Mutating an antibody Fv against Helicobacter pylori VapD

The starting design is an Fv that sits on two helical stretches of the endoribonuclease VapD from Helicobacter pylori. Every structure here is modelled, and every effect I report rests on a computed assessment of the interface, not on a measurement.

Target sequence: MYAISFDLDTNILKQVYSVSSPNNAYGEVRQILGTLGFQGIQGSVYVNLSVENNLTQVYKAINKLSQIQWFKQAVKDIRAFKVEDWSDFTEIVKSQNLL

Starting design: VH: EVQLVESGGGLVQPGRSLRLSCAASGFTSRYYTIHWARQVPGKGLEWVSGIIIILNDAEYADSVKGRFAMSRDNAKNSLYLEMNSLRTEDTALYYCAKEPFGFIAFSSSDMDVWGQGTTVTVSS VL: DIQMTQSPSSLSASVGDRVTITCRASQSVHSFLSWYQQKPGKAPKLLINSASNLPSGVPPWFSGSGSGTDFTLTISSLQPEDFATYYCQQYLDDSDTFGQGTKVEIK

This is the structural model for those sequences.
Amino acid sequence: MYAISFDLDTNILKQVYSVSSPNNAYGEVRQILGTLGFQGIQGSVYVNLSVENNLTQVYKAINKLSQIQWFKQAVKDIRAFKVEDWSDFTEIVKSQNLL
Amino acid sequence: EVQLVESGGGLVQPGRSLRLSCAASGFTSRYYTIHWARQVPGKGLEWVSGIIIILNDAEYADSVKGRFAMSRDNAKNSLYLEMNSLRTEDTALYYCAKEPFGFIAFSSSDMDVWGQGTTVTVSS
Amino acid sequence: DIQMTQSPSSLSASVGDRVTITCRASQSVHSFLSWYQQKPGKAPKLLINSASNLPSGVPPWFSGSGSGTDFTLTISSLQPEDFATYYCQQYLDDSDTFGQGTKVEIK
């Protein structure tokens, strides 16, 4: 599995995306990555659950995002990494009871 | 100089098969996508299929899924569109076209290279 | 496949006219939209990519605008060589569908 992680500059987003709603940019990126099989797991971290050609989907994602002028201006960094496994422990940590 | 040349068109009966070729030359990189598009005379363009060369990843229009398949011959630097179970509505002028893949594509002047087309006629 | 609908299907105009052509997608394609020009007997030529980017060598009287589902190609002052058919194309997903085309004819 491959994951993509990115960070956007909110001040730049206010200039090039939306003064009033800069965080809507994350929703647009989520929709674009979703067309390629990337699923948001936490913040700006997206995982492709496809067992085949995950690197293919990473290249396609980077190509799409590279075409968006406001994204090019606002991105601080963007990285991809191979993921063997991941788990969501949120419900366990938030639980006030052990079962 | 980047060039694409289509071939393999002709007259064929419904239900039969035909293979189109797209011969590519002058490419300095394997980072590109080849598309097939078709056009009925006097009508609009219809996208048919595309393949990302380095990834060998192909997609098809709904109208041709399961009937058409892309393949390649690296020795000849050629791509093929194999058209099976042909219908009269597949009659068209078929183009192959190049789109650079990845981050290079949208910073270069090589974004639009089309062949001259090859005609496919499907009729009894 | 994402459906692309162009309007109008044809129009007549004179040299020097401002011409606008619209394209509507059946679902959001964000900014992943191209415009092509095709003259009779010729292969299509790319005019605009990324909804509004003008590639090198394309005349400056062409412009594109829009995002999401609604897009516009504008020819600010129609030239004799611009009488052609124009197509939009989405490339958000891998299926790269075209609009039906808009024929721009001499008045």

Numbering runs sequentially along each chain, and binder residues are marked VH or VL. In CDR-H2, VH I52, L55 and D57 cover target T56 and K60. In CDR-H3, VH F101 and F103 lie against target Y59, the VH G102 backbone hydrogen-bonds to target N63, and VH F106 meets target Q67. VL F32 rests among target I32, K64, Q67 and I68, with VL H30 and L92 also on the helix that carries target I32. Both VL D94 and VH D57 form salt bridges with target K60. Each design is built from and compared with the reference, meaning the best design so far.

Design 1. Our model suggests that VH L55T + VH F103T + VL F32Q hinders recognition of the target. In the reference, VH L55 covers target T56, VH F103 covers target Y59 and I62, and VL F32 fills its four-residue patch. The variant cannot be placed reliably, so its contacts are unknown. Making three hydrophobic side chains more polar plausibly costs buried surface, but I can't divide the blame. The starting design remains the reference.

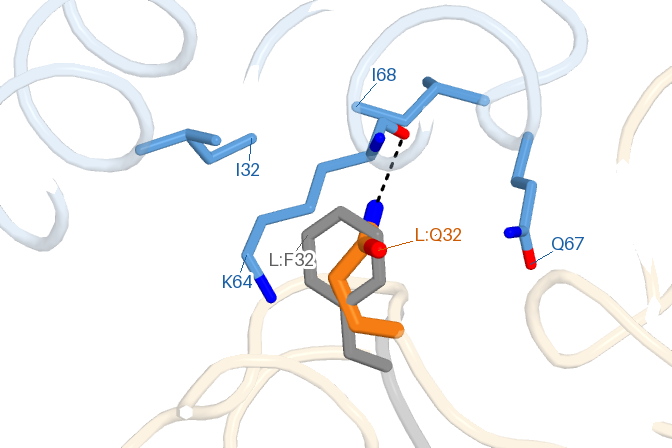
VL F32Q beside target I32, K64, Q67 and I68, with the old side chain gray, the new one orange and target residues blue. Each close-up shows one of several predicted models, with close polar atoms joined by dashes; the text follows the consensus of the predictions, so the two can differ.

Design 2. I'd call VH I52T + VH F101G + VL F32R + VL D94N a big loser for predicted binding. Again no trustworthy pose emerges. The mutations alter the side chains against target K60 and Y59 and neutralize one salt-bridge partner of target K60. Arginine at VL 32 would also bring a positive charge near target K64, which may add to the damage. None is kept.

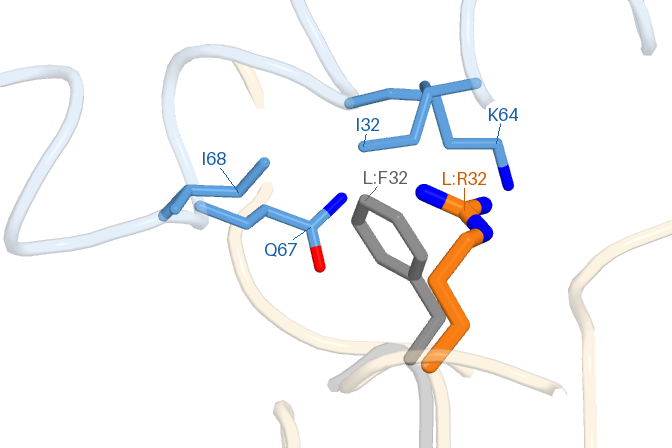
VL F32R, laid onto the earlier design's pose, with target I32, K64, Q67 and I68.

Design 3. With VH I54V + VH G102Y + VL D93I, the modelled grip on the target tightens. The contacts don't explain why. VH 54 has no stable contact before or after, VH 102 gives up its backbone hydrogen bond to target N63, and VL 93 goes from grazing target K64 to grazing target T35. VH F101 also leaves target Y59. All three mutations enter the reference.

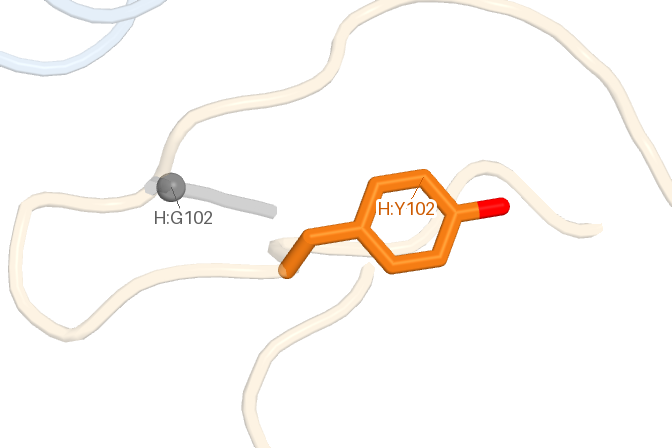
VH G102Y, with the old binder laid onto the new pose and no target residue near enough to draw.

Design 4. The binder is altered by VH S108Y + VL F32D, and its predicted grip is thereby greatly loosened. No dependable pose remains. VH S108 has no lasting contact in the reference, so I suspect VL F32D more. An acid might seem a good partner for target K64, but aspartate is short and a poor cover for target I32 and I68. Both are dropped.

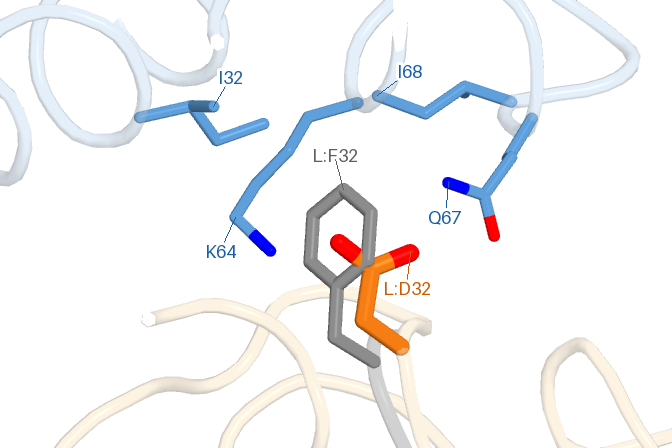
VL F32D, laid onto the earlier design's pose, with target I32, K64, Q67 and I68.

Design 5. The computed outcome of VH F103M + VH S109V + VL L92A is a loss of binding. VH M103 actually gains contacts that the phenylalanine lacks in the current reference, touching target Y59 and I62 and bonding through its backbone to target N63. VH 109 stays out of contact. VL A92 keeps the backbone bond to target K64 but no longer reaches target T35, while VL H30 loses target E28 and VH D57 loses its salt bridge. Thinner coverage of the helix around target T35 may outweigh the gains. The reference stands.

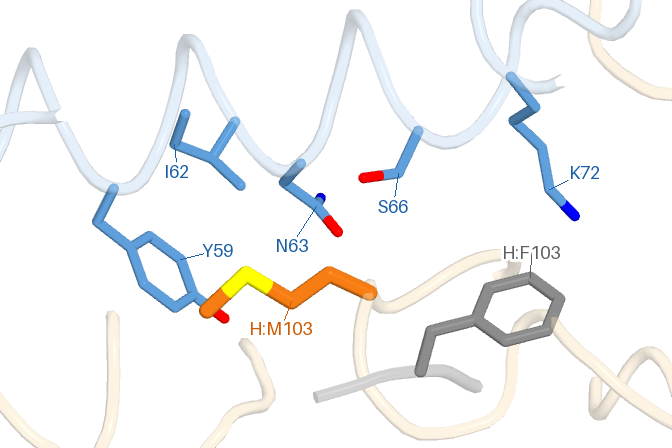
VH F103M with target Y59, I62, N63, S66 and K72.

Design 6. Our model suggests that VH F106L + VH S108R has little effect on recognition. Neither CDR-H3 position holds a consistent contact in the reference or the variant, which probably explains the tolerance. Elsewhere, VH V54 and F101 gain target Y59 and VH L55 gains target L55, while VH D57 loses its salt bridge to target K60. Neither mutation is kept.

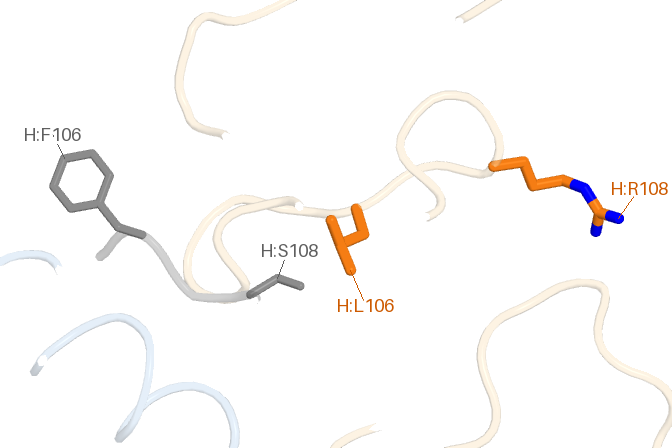
VH F106L + VH S108R, with the old binder laid onto the new pose and no target residue within drawing range.

Design 7. I'd call VH F101Y + VH S108R neutral for predicted binding. The ring at VH 101 moves from target N63 to target Y59, and VH V54 also picks up that tyrosine. VH R108 still makes no steady contact. This looks like an even trade, so the reference is unchanged.

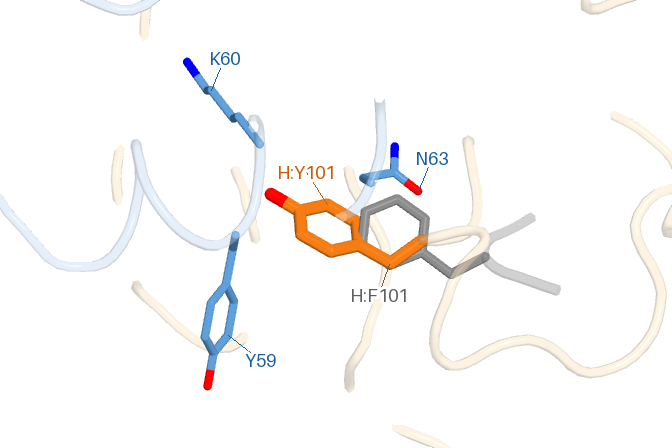
VH F101Y with target Y59, K60 and N63.

Design 8. With VH F101P + VL Y91F, the modelled grip neither tightens nor loosens. Proline only brushes target N63, where phenylalanine sat against it, but VH F103 picks up target Y59. VL F91 retains the backbone bond to target K64 and leans on target Q67. Neither the VH 101 ring nor the VL 91 hydroxyl seems essential. Nothing carries forward.

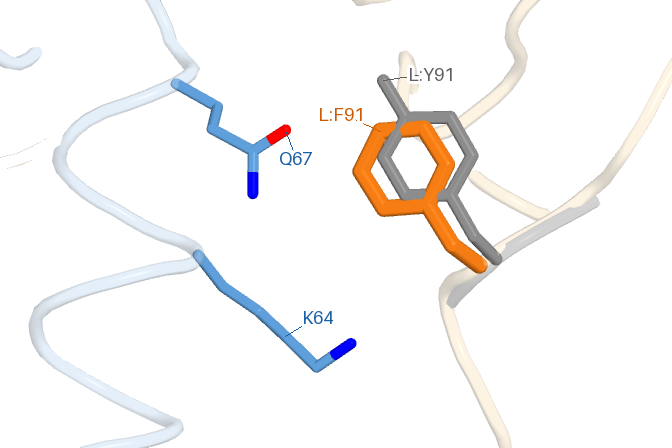
VL Y91F with target K64 and Q67.

Design 9. The binder is altered by VH P100Q + VL Y91D, and its predicted grip is thereby tightened. VL D91, in CDR-L3, keeps the backbone bond to target K64 and adds a salt bridge to it, a natural pairing of acid and lysine. VH Q100 just reaches target N63. VH Y31 and V54 settle on target Y59, and VH L55 on target L55. The VH D57 salt bridge, the VL L92 backbone bond and the VL H30 contact with target E28 disappear. The new charge pair is an attractive explanation, though the two mutations are not separated. Both join the reference.

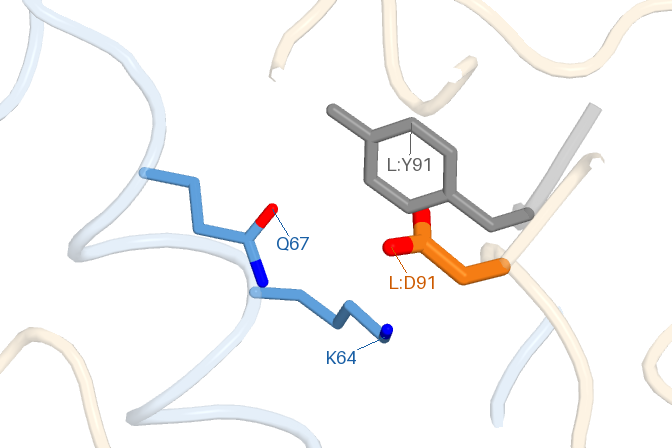
VL Y91D with target K64 and Q67.

Design 10. The computed outcome of VH F101H + VH Y102A is a gain in binding. Histidine preserves the packing on target Y59 and N63 and adds a hydrogen bond to Y59, which phenylalanine's ring cannot make. VH Y102 by now bonds through its backbone to target N63 and touches target S66 and Q67. Alanine does all of that too, so the bulk appears unnecessary. VH I52 gains target Y59, although the VL D91 salt bridge and the contact with target L55 drop out. This becomes the reference.

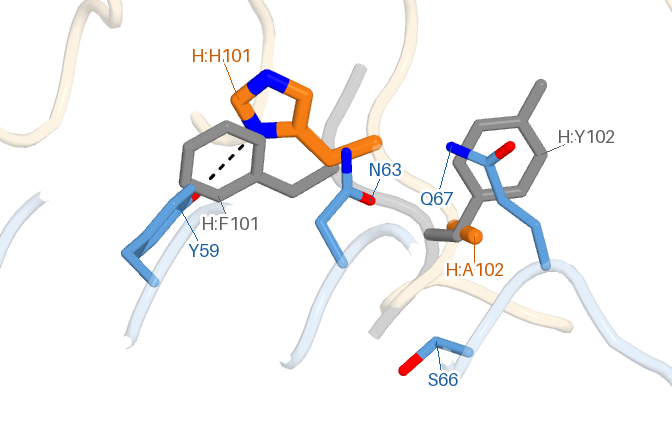
VH Y102A + VH F101H with target Y59, N63, S66 and Q67.

Design 11. Our model suggests that VH F103I + VL F32W severely hinders recognition. Tryptophan touches the same four target residues and even hydrogen-bonds to target Q67, and the VL D91 salt bridge returns. However, the pose shifts, VH I103 misses target I62, and VH H101 loses its hold on target Y59 and N63. The larger ring may push the Fv out of register, or the shorter, branched isoleucine may anchor CDR-H3 poorly. Both are discarded.

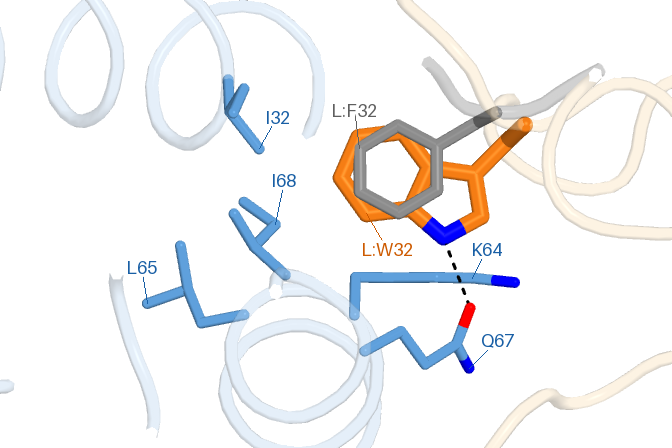
VL F32W with target I32, K64, L65, Q67 and I68.

Design 12. I'd call VH I52L + VH A102F neutral for modelled binding. VH L52 keeps target Y59 but releases target K60. VH F102 retains the backbone bond and spreads over target Y59, I62, N63 and S66, while its neighbor VH F103 comes off target Y59 and N63. The new ring seems to take over surface that was already covered. The reference stays.

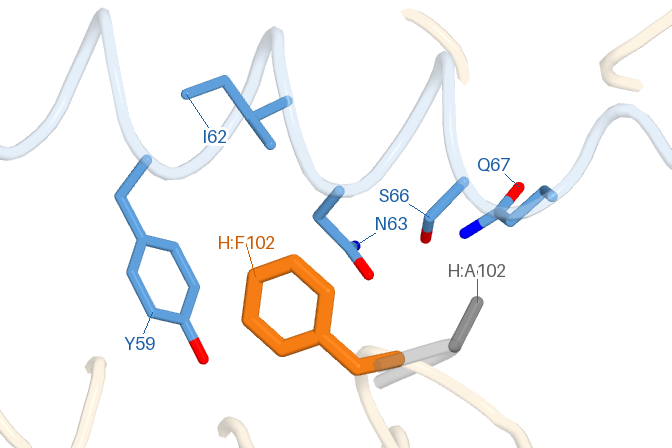
VH A102F with target Y59, I62, N63, S66 and Q67.

Design 13. With VH E59Y + VH A105F + VL F32Q + VL L92F, the predicted grip loosens sharply. The model finds no convincing placement. VH E59Y removes an acid that pairs with target K60 in the reference, and VL F32Q again removes the central ring. Phenylalanines replace VL L92, which fits against target T35 and L36, and VH A105, which skims target K72. Any of these could contribute, and none is kept.

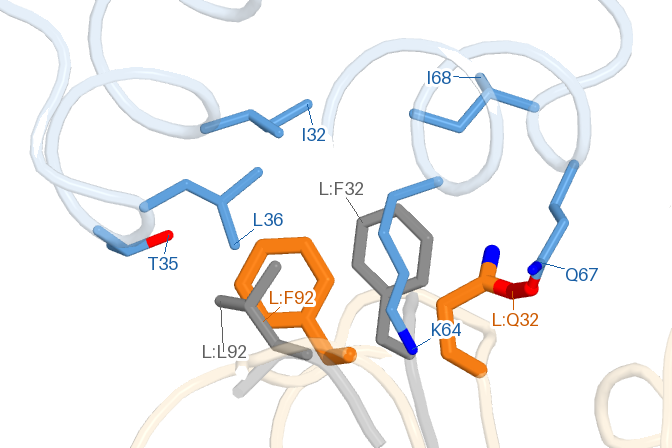
VL L92F + VL F32Q with target I32, T35, L36, K64, Q67 and I68.

Design 14. The binder is altered by VH H101L + VH D110G + VL S31I, and its computed grip is thereby left much as it was. Leucine keeps target N63 but loses the packing and hydrogen bond to target Y59. VL I31, in CDR-L1, makes a hydrophobic contact with target I68 that serine lacked, and VH 110 remains out of contact. VL S50 bonds to target Q67 and the VL D91 salt bridge reappears, but packing on target K60 thins. Gains and losses apparently cancel, and the reference holds.

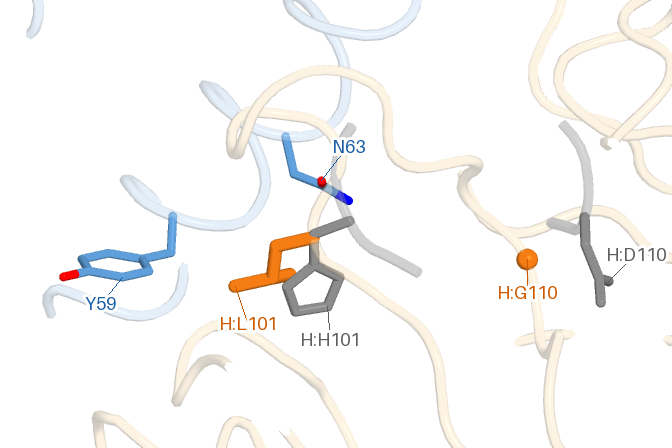
VH H101L + VH D110G with target Y59 and N63.

Design 15. The predicted outcome of VH I52L + VH H101L + VH I104V + VL S31I is a gain in binding. VH L52 trades target K60 for target T56 while keeping Y59. VH L101 holds only target N63, VL I31 again reaches target I68, and VH 104 has no stable contact either way. VH E99 and VL S50 gain hydrogen bonds to target N63 and Q67 respectively, VH L55 regains target L55, and VL D94 lets go of target K60. Three of these mutations have already appeared in neutral designs, so the benefit may lie in the combination or in an indirect effect of VH I104V. All four enter the reference.

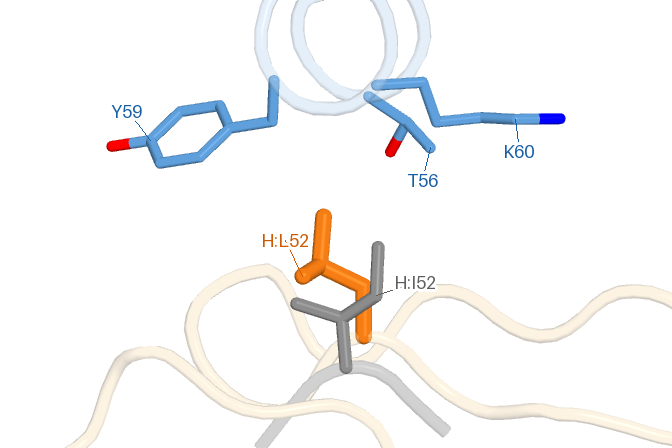
VH I52L with target T56, Y59 and K60.

Design 16. Our model suggests that VH L55F + VL H30K hinders recognition. VH F55 touches the same target L55, T56 and Y59 as leucine, and VL K30 keeps target I32 while adding a hydrogen bond to target Q31. Meanwhile VH L52 loses target Y59, and VL L92 exchanges target L36 for K64. The new side chains may disturb their neighbors' packing, though neither is tested alone. Both are dropped.

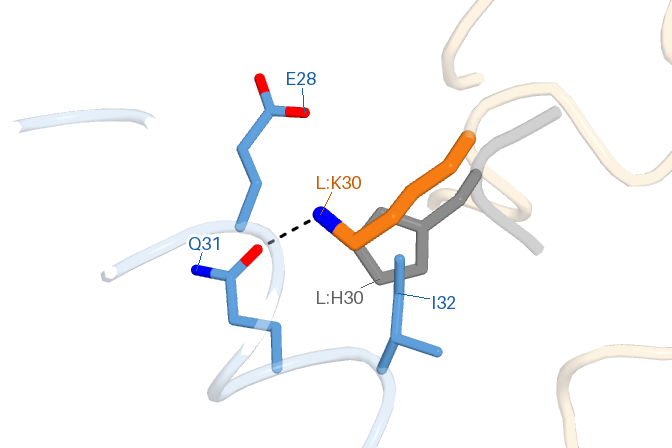
VL H30K with target E28, Q31 and I32.

The best overall is design 15, with a confidently modelled interface and far better predicted binding than the start. It carries VH I52L + I54V + P100Q + F101L + G102A + I104V and VL S31I + Y91D + D93I.

Final design: VH: EVQLVESGGGLVQPGRSLRLSCAASGFTSRYYTIHWARQVPGKGLEWVSGILIVLNDAEYADSVKGRFAMSRDNAKNSLYLEMNSLRTEDTALYYCAKEQLAFVAFSSSDMDVWGQGTTVTVSS VL: DIQMTQSPSSLSASVGDRVTITCRASQSVHIFLSWYQQKPGKAPKLLINSASNLPSGVPPWFSGSGSGTDFTLTISSLQPEDFATYYCQQDLIDSDTFGQGTKVEIK

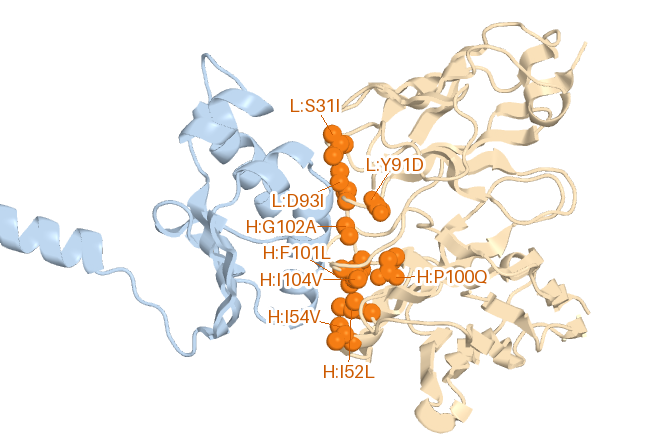
The whole final complex, with the target pale blue, the binder pale orange and side chains that differ from the start as orange spheres.

So what does VapD want? On the light chain, the predictions favor phenylalanine at VL 32, among target I32, K64, Q67 and I68. Every design with glutamine, arginine, aspartate or tryptophan there fares worse, although always alongside other mutations. Around it, the favored arrangement is leucine at VL 92 on target T35 and L36, isoleucine at VL 31 on target I68, and aspartate at VL 91 facing target K64.

On the heavy chain, the predictions favor aliphatic side chains at VH 52, 54 and 55 around target L55, T56 and Y59, and phenylalanine at VH 103 across target Y59, I62 and N63. Target N63 takes hydrogen bonds from VH E99 and the VH 102 backbone, where alanine suffices, and VH 101 tolerates varied side chains. VH E59 supplies the remaining salt bridge to target K60, while those from VH D57 and VL D94 appear dispensable. The predictions argue against making the hydrophobic anchors polar, resizing VL 32 or 92, or trusting an extra contact that comes at a neighbor's expense.